Editing a minibinder against a Bacillus acetyltransferase

A tryptophan on one of the target's helices marked the site, lying with a histidine and an isoleucine where a loop of the binder came to rest. The target was a GNAT family acetyltransferase from Bacillus, and the binder a three-helix miniprotein of 66 residues. Every structure and outcome here reflects how a prediction model saw the interface, and none was measured in a laboratory.

The target sequence: MYIVKANVNDATELARVHVDSWRETYEGIMPKEVLDKKSYKKREGLWRKILQEQHSHVYVAKTVDGKIIGFADGGKERTGSYGYDGELYAIYILKEYQRNQLGKRLLKAVAVDLYENGCYSMLVWVVASNPSKYFYEALQGSFVDKKQIEELHVEETAYGWKDIKTLLK

The starting binder: QKMTYEEMVAFAEELVATYSRSRAVEIGERALRALGEPVELFGIDDDSSDEDVIDMFVFILHQLQQ

Modelled complex:
């Protein structure tokens, strides 16, 4: 298993992983006709746009035969309100592979890339009830803020690393 | 207390009917970021259909129940 920076040639498989995971998540919940309408081509197009951005920091985890099993994405902190340079935008790992410290390795790859591009701190938002907060705390992330998404009746929590080098050890 | 698919659709339809497109997108993108999902993967903009926005919120609501 290995981690590399994604490029535009990864767009097709990223789309497959995302759509297949979405279909698996909804199996038995949505009508099959609805699930069958999800377009691999639409998702591929969206991934191509992300991967072609000059400031894209997408990393993929691949099996030895080149199959994508997870990804992470980060960049500049989007609000400008917290005094953090960078932000982890997304991290996703296929359920079968979540036990291999893959999340830590993906997050570290994004953090290295942000550091090399002038970001010396990083934050991440997580749904407050999501156990992923313990993953960030175990990596020495500190509480930054807590906000309600009123319309969805959900709380989101920000964790941060004031010194991103904490993640590089 | 998990919502059924029909309940998630009804919830999403109410959001789309209640808020401007830009406000609905803002709500959805905050939720997607907190779920660890790339917001660009839904590609919602002012020209997107209501069905696209509903699909996004159904995904969000389902993931919040996991």

That tryptophan was the target's W47. On either side of the loop, binder helix 2 lay along the target strands carrying V127 and I149, and helix 3 met the target's W22 and Y26. A script chose the edits, making each variant from the best design so far, the working design.

The first variant, Y5M+F11D+L64V, had weaker predicted binding. In helix 1, the tyrosine had rested on target M30 and P31, whereas methionine reached I29, and aspartate gave up the phenylalanine's packing against target L152 and H153. In helix 3, the shorter valine kept target V154 but lost V127. Reduced hydrophobic contact was a likely cause, though no single edit could be blamed.

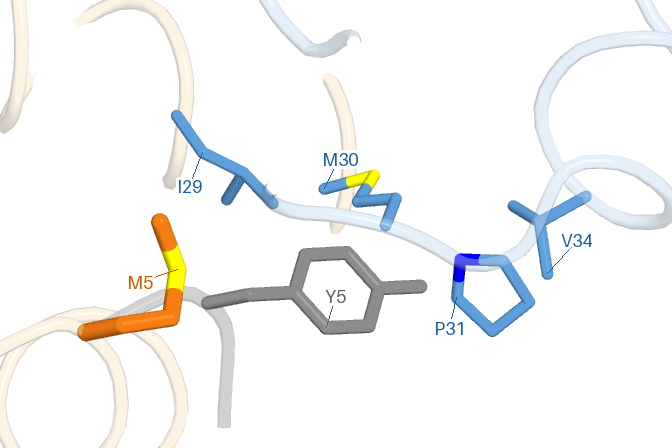
Y5M near target I29, M30, P31 and V34, with the old side chain gray, the new one orange and target residues blue. These views use one predicted model apiece and draw its polar contacts as dashes; the text counts only contacts that most of the models share.

With R30M+D55N, predicted binding also weakened. The helix 2 arginine had formed a salt bridge with target E156 and a hydrogen bond to the Q148 backbone, and methionine kept only the packing on I149. In helix 3, neutral asparagine lost the salt bridge to target K38. These losses apparently outweighed any relief from removing a positive charge near target K147.

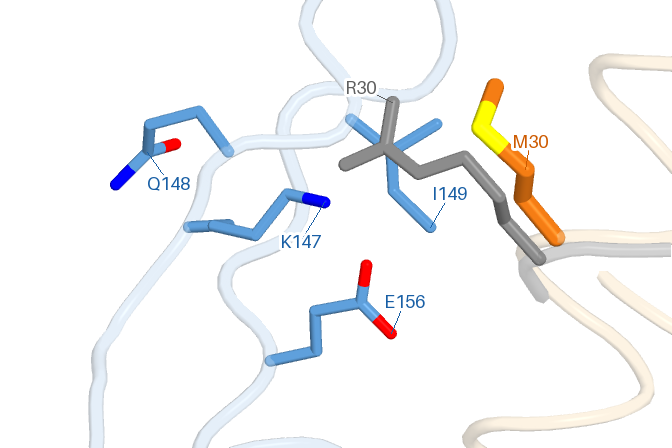
R30M beside target K147, Q148, I149 and E156.

Q63E left predicted binding about the same. This helix 3 side chain went from grazing target T25 to grazing Y26. Elsewhere, binder D55 lost its salt bridge to target K38 and binder V58 its backbone hydrogen bond to Y26, at no evident cost. The starting sequence remained the working design.

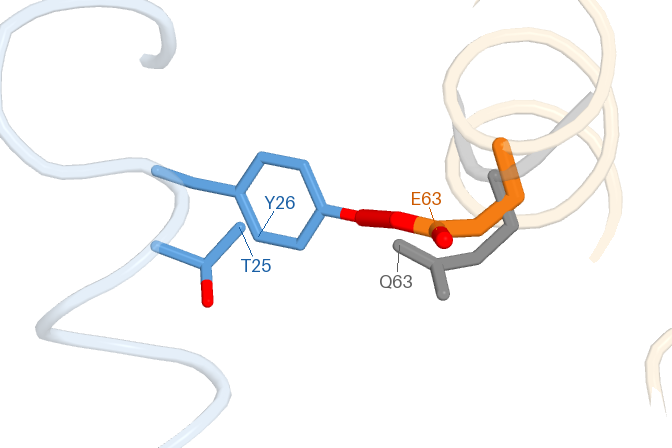
Q63E with target T25 and Y26.

L41A made predicted binding stronger. The loop leucine had lain against target H18, W47 and I50. Alanine kept the W47 contact and the backbone hydrogen bond to target R43, while the binder's neighboring F42 now reached H18. A smaller side chain may have let the loop settle more comfortably. This variant became the working design.

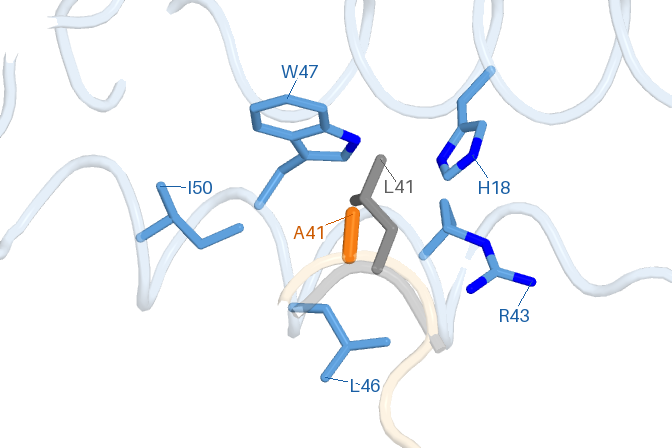
L41A among target H18, R43, L46, W47 and I50.

After D52L, predicted binding was essentially unchanged. The helix 3 aspartate had paired with target K42, and leucine found no lasting contact. That salt bridge seemed to contribute little, as is common when water competes for the charges. The edit was not kept.

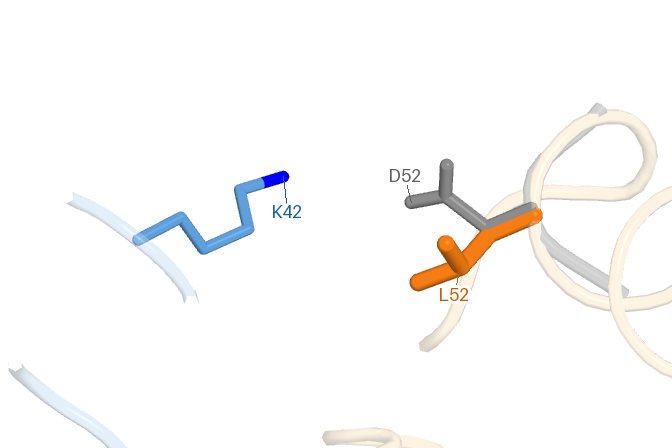
D52L and target K42.

Y5F made no real difference to predicted binding either. Phenylalanine stayed against target M30 and P31 and added V34, suggesting that the ring did the work at this helix 1 position and the hydroxyl was dispensable. The working design retained tyrosine.

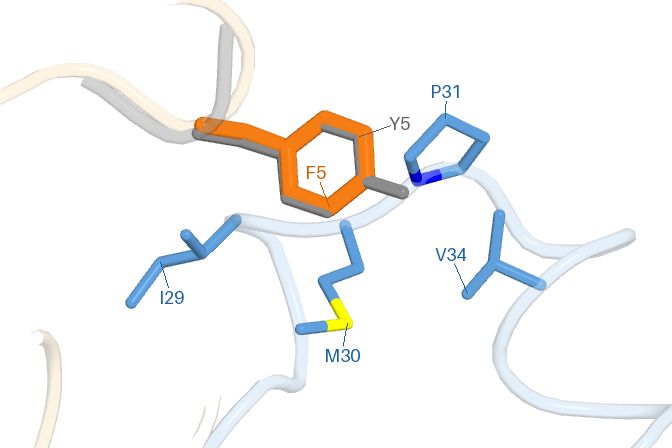
Y5F beside target I29, M30, P31 and V34.

A34L+P38V+D52E was predicted to bind more weakly. Near the end of helix 2, leucine touched more of the target than alanine had, adding W125, V154 and E156, but the backbone-to-backbone hydrogen bond with V127 disappeared, as did binder L35's contact there. The loop valine lost proline's contact with target A90, while glutamate preserved the bridge to K42. Bulk at position 34 may have pushed the backbones apart, although losing the rigid proline could also have mattered.

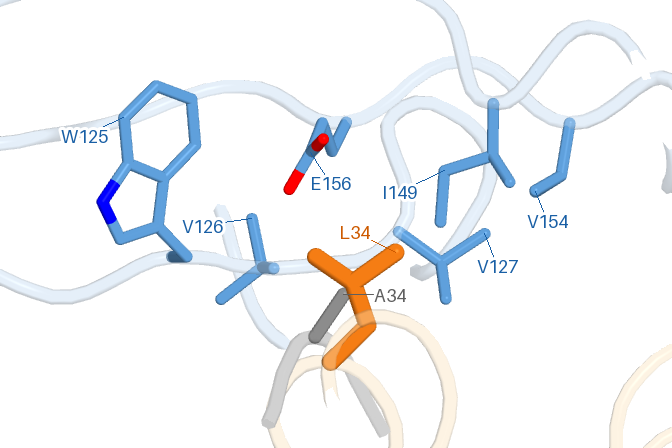
A34L with target W125, V126, V127, V154 and E156.

For G36N+E37L+E40F, all in the loop, predicted binding held level. Asparagine kept the backbone bond to target I91 and added hydrogen bonds to Y136 and the W125 backbone. Leucine, like the glutamate before it, only brushed the target. Phenylalanine removed a negative charge near target D73 and lay on W47 and I50. However, binder P38 and A41 lost W47, and A41 replaced F42 against target H18. Gains and losses perhaps cancelled, and the edits were dropped.

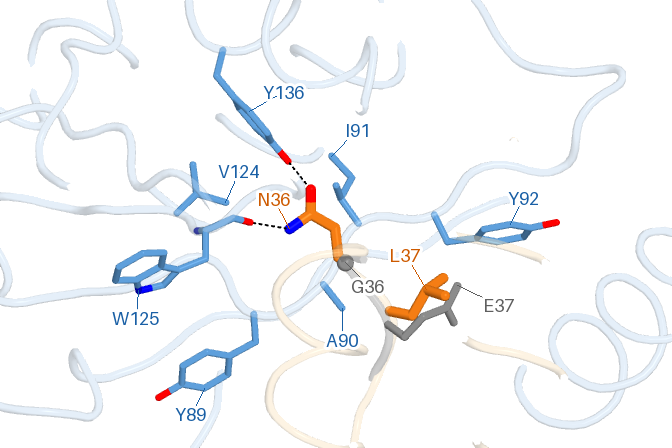
G36N and E37L near target Y89, A90, I91, Y92, W125 and Y136.

E37F+A41F+H62Y weakened predicted binding. Each new ring found something on the target: F37 met Y92, F41 added H18 and F71, and Y62 in helix 3 added I29. Yet binder F42 came off target H18, and binder A34 no longer packed against V127. Crowding in the loop was plausible, but the three edits could not be separated.

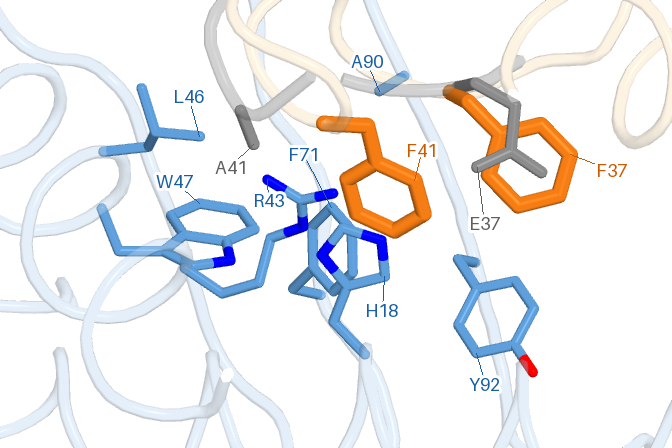
A41F and E37F among target H18, R43, W47, F71 and Y92.

Next came A34D+F59L, and predicted binding was again weaker. Aspartate preserved the backbone bond to target V127 but put a negative charge beside E156, a likely source of repulsion. In helix 3, leucine retained the phenylalanine's contacts with target W22 and Y26. Elsewhere the binder lost P38's packing on target A90, H62's packing on T25 and D52's salt bridge.

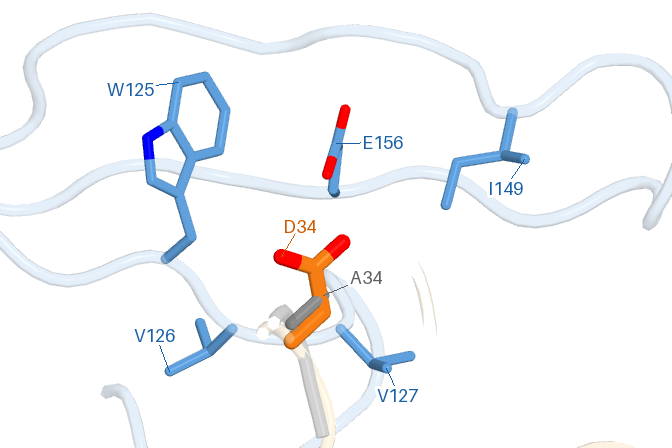
A34D beside target W125, V126, V127, I149 and E156.

S22A+A41L gave weaker predicted binding than the working design. Position 22, in helix 2, had no stable target contact with either side chain. The restored leucine reclaimed target H18, binder F42 lost it, and binder F11 slipped off target H153. This fitted the earlier preference for alanine at 41, though an indirect effect of S22A remained possible.

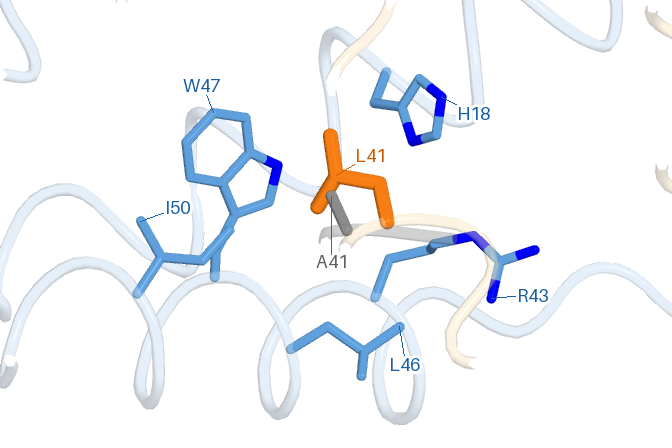
A41L with target H18, R43, L46, W47 and I50.

With A24L+H62N+Q63E, predicted binding grew stronger. In helix 3, asparagine kept the histidine's hydrogen bond to the target T25 backbone, and both it and the new glutamate bonded to the threonine's side chain. L24 had no steady target contact, but along its helix binder I27 traded target L152 for I149 and binder R33 gained W125. Polar pairing with T25 may have helped, as may a shift in helix 2. Since Q63E alone had been neutral earlier, it was unlikely to be the whole explanation. All three edits entered the working design.

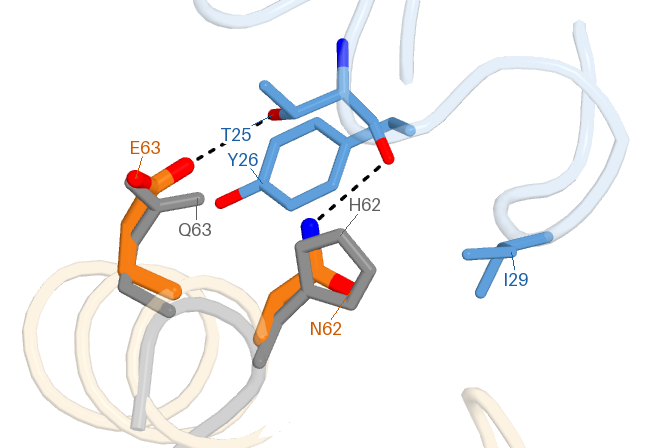
H62N and Q63E near target T25, Y26 and I29.

E13R had no appreciable effect on predicted binding. Neither side chain at this helix 1 position engaged the target, which probably explained why a full charge reversal was tolerated. Glutamate stayed.

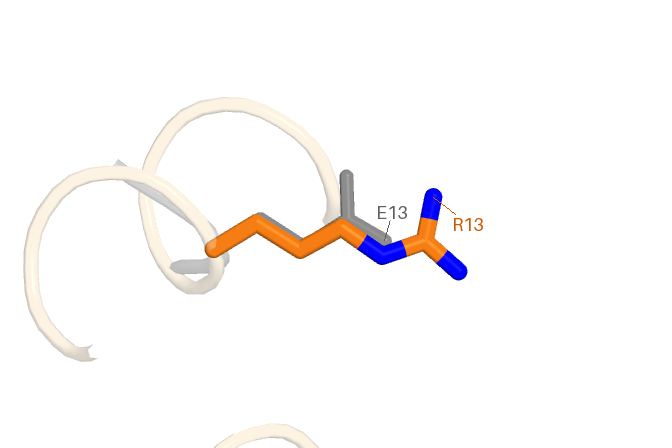
E13R, with no target residue near enough to draw.

Predicted binding became weaker with L64F. The ring kept the leucine's contacts with target V127 and V154 and added L152. Just before it in helix 3, however, N62 lost its bond to the target T25 backbone and E63 its bond to that side chain, while binder R30 came near the like-charged target K147. Accommodating the ring may have displaced its neighbors.

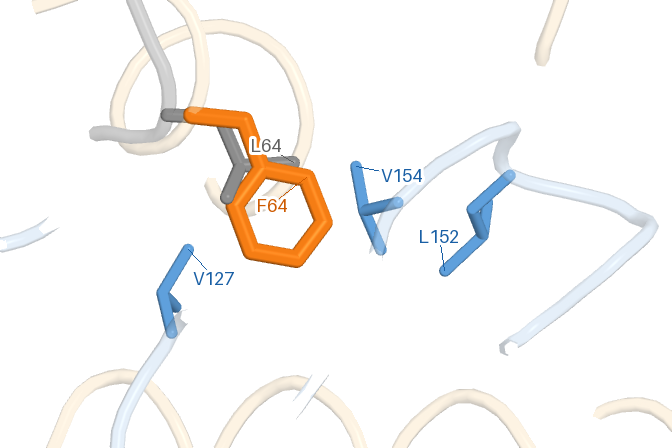
L64F beside target V127, L152 and V154.

E37D came out about even in predicted binding. In the working design, this loop glutamate now hydrogen-bonded to target H18, whereas the shorter aspartate merely skimmed Y89 and A90. Other contacts went too, including binder A41's backbone bond to target R43. The contacts did not explain why these losses cost so little, and the edit was set aside.

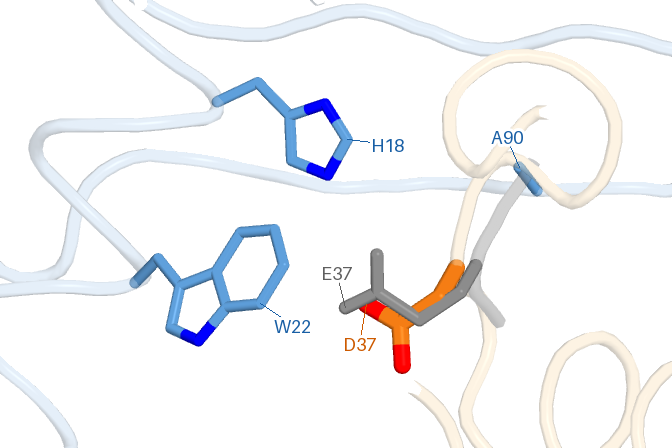
E37D with target H18, W22 and A90.

A31K made predicted binding far weaker. The helix 2 alanine had only lightly touched target I149 and L152, and with lysine the binder could not be placed with confidence, so there were no new contacts to read. A long, charged side chain probably had no room against these hydrophobic residues. Light contact evidently did not mean that a position was free to change.

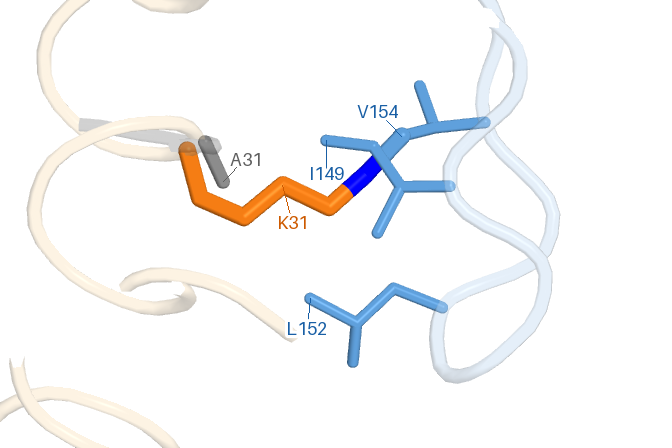
A31K near target I149, L152 and V154.

Y19F+L64T led to weaker predicted binding. In the loop after helix 1, phenylalanine lay against target E151 just as tyrosine had. Threonine, shorter and more polar than leucine, kept target V154 but lost V127, echoing the earlier valine. Binder R33 also lost target W125 and its salt bridge to E156. Position 64 was the likelier cause, though it was not isolated here.

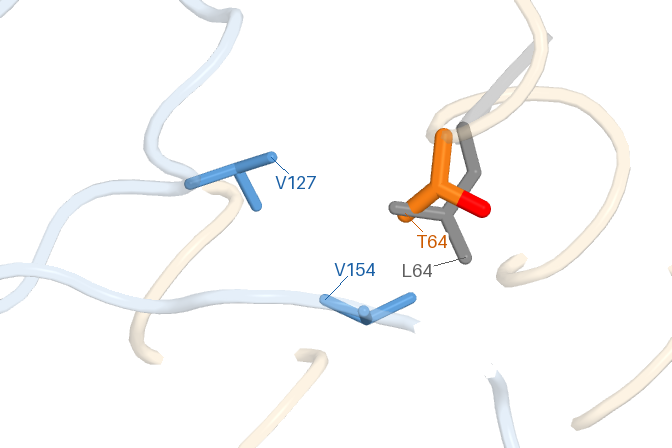
L64T with target V127 and V154.

F11Y+F59I strengthened predicted binding. In helix 1, tyrosine exchanged packing on target H153 for a hydrogen bond to the E151 backbone, something a phenylalanine side chain cannot offer. In helix 3, isoleucine stopped packing on target Y26 but kept its backbone bond there and its contact with W22. Binder E37 gained a hydrogen bond to W22, while binder E63 lost its bond to T25. Either the hydroxyl or a better fit around W22 could have been responsible, and both edits were carried forward.

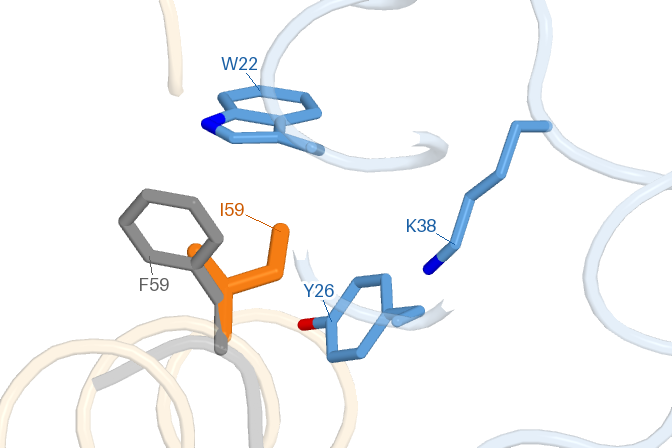
F59I beside target W22, Y26 and K38.

R33N left predicted binding much as it was. The helix 2 arginine had packed on target W125 and bridged to E156, but sat close to the positive R78. Asparagine instead hydrogen-bonded to R78 and the target Y89 backbone, and binder E37 lost its bond to W22. It appeared to be an even trade, and arginine stayed.

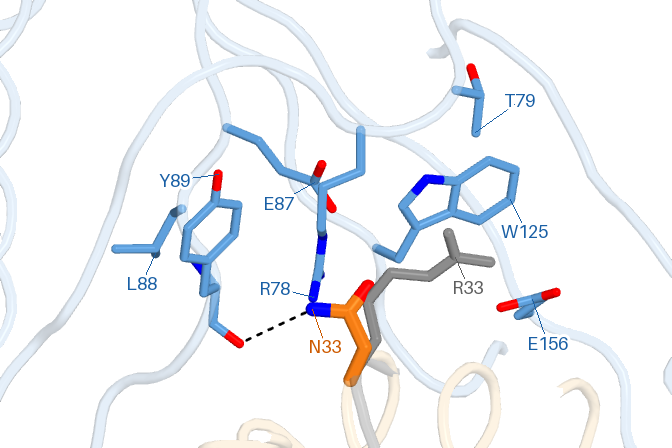
R33N among target R78, Y89, W125 and E156.

The best design overall was therefore the one carrying F11Y+A24L+L41A+F59I+H62N+Q63E. Its predicted binding was far stronger than that of the starting binder, and its interface was modelled with confidence.

Its sequence: QKMTYEEMVAYAEELVATYSRSRLVEIGERALRALGEPVEAFGIDDDSSDEDVIDMFVIILNELQQ

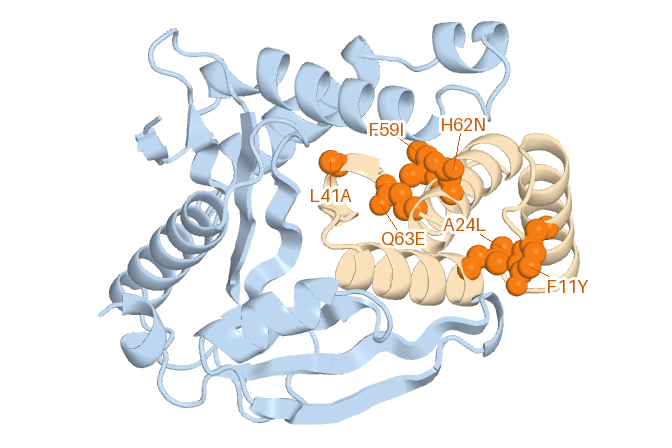
The whole final complex, with the target pale blue, the binder pale orange and side chains that differ from the start as orange spheres.

Along the target's strands, the predictions favored a close approach by helix 2. That meant alanine at binder positions 31 and 34, the latter bonded backbone to backbone with target V127, and arginines at 23 and 30 paired with target E151 and E156. In the loop, they favored keeping P38 against target F71 and A90, with a small alanine at 41 against W47 and binder F42 on H18 and W22.

In helix 3, the preferred design had a medium-sized hydrophobic residue at 59 against target W22, polar residues at 62 and 63 near T25 and W22, and leucine at 64 spanning V127 and V154. In helix 1, it had an aromatic ring at 5 over target M30 and P31, and tyrosine at 11 bonded to the E151 backbone. Of the retained edits, only L41A improved predicted binding when tried alone.

The predictions argued against lysine at binder position 31, leucine at 41 and phenylalanine at 64, and, less directly, against bulk or negative charge at 34, a ring at 41 and shorter side chains at 64. Positions 13, 33, 37 and 52 tolerated the single edits tried. Overall, they favored side chains that fitted without disturbing their neighbors, since larger ones often touched more of the target in variants whose predicted binding was weaker.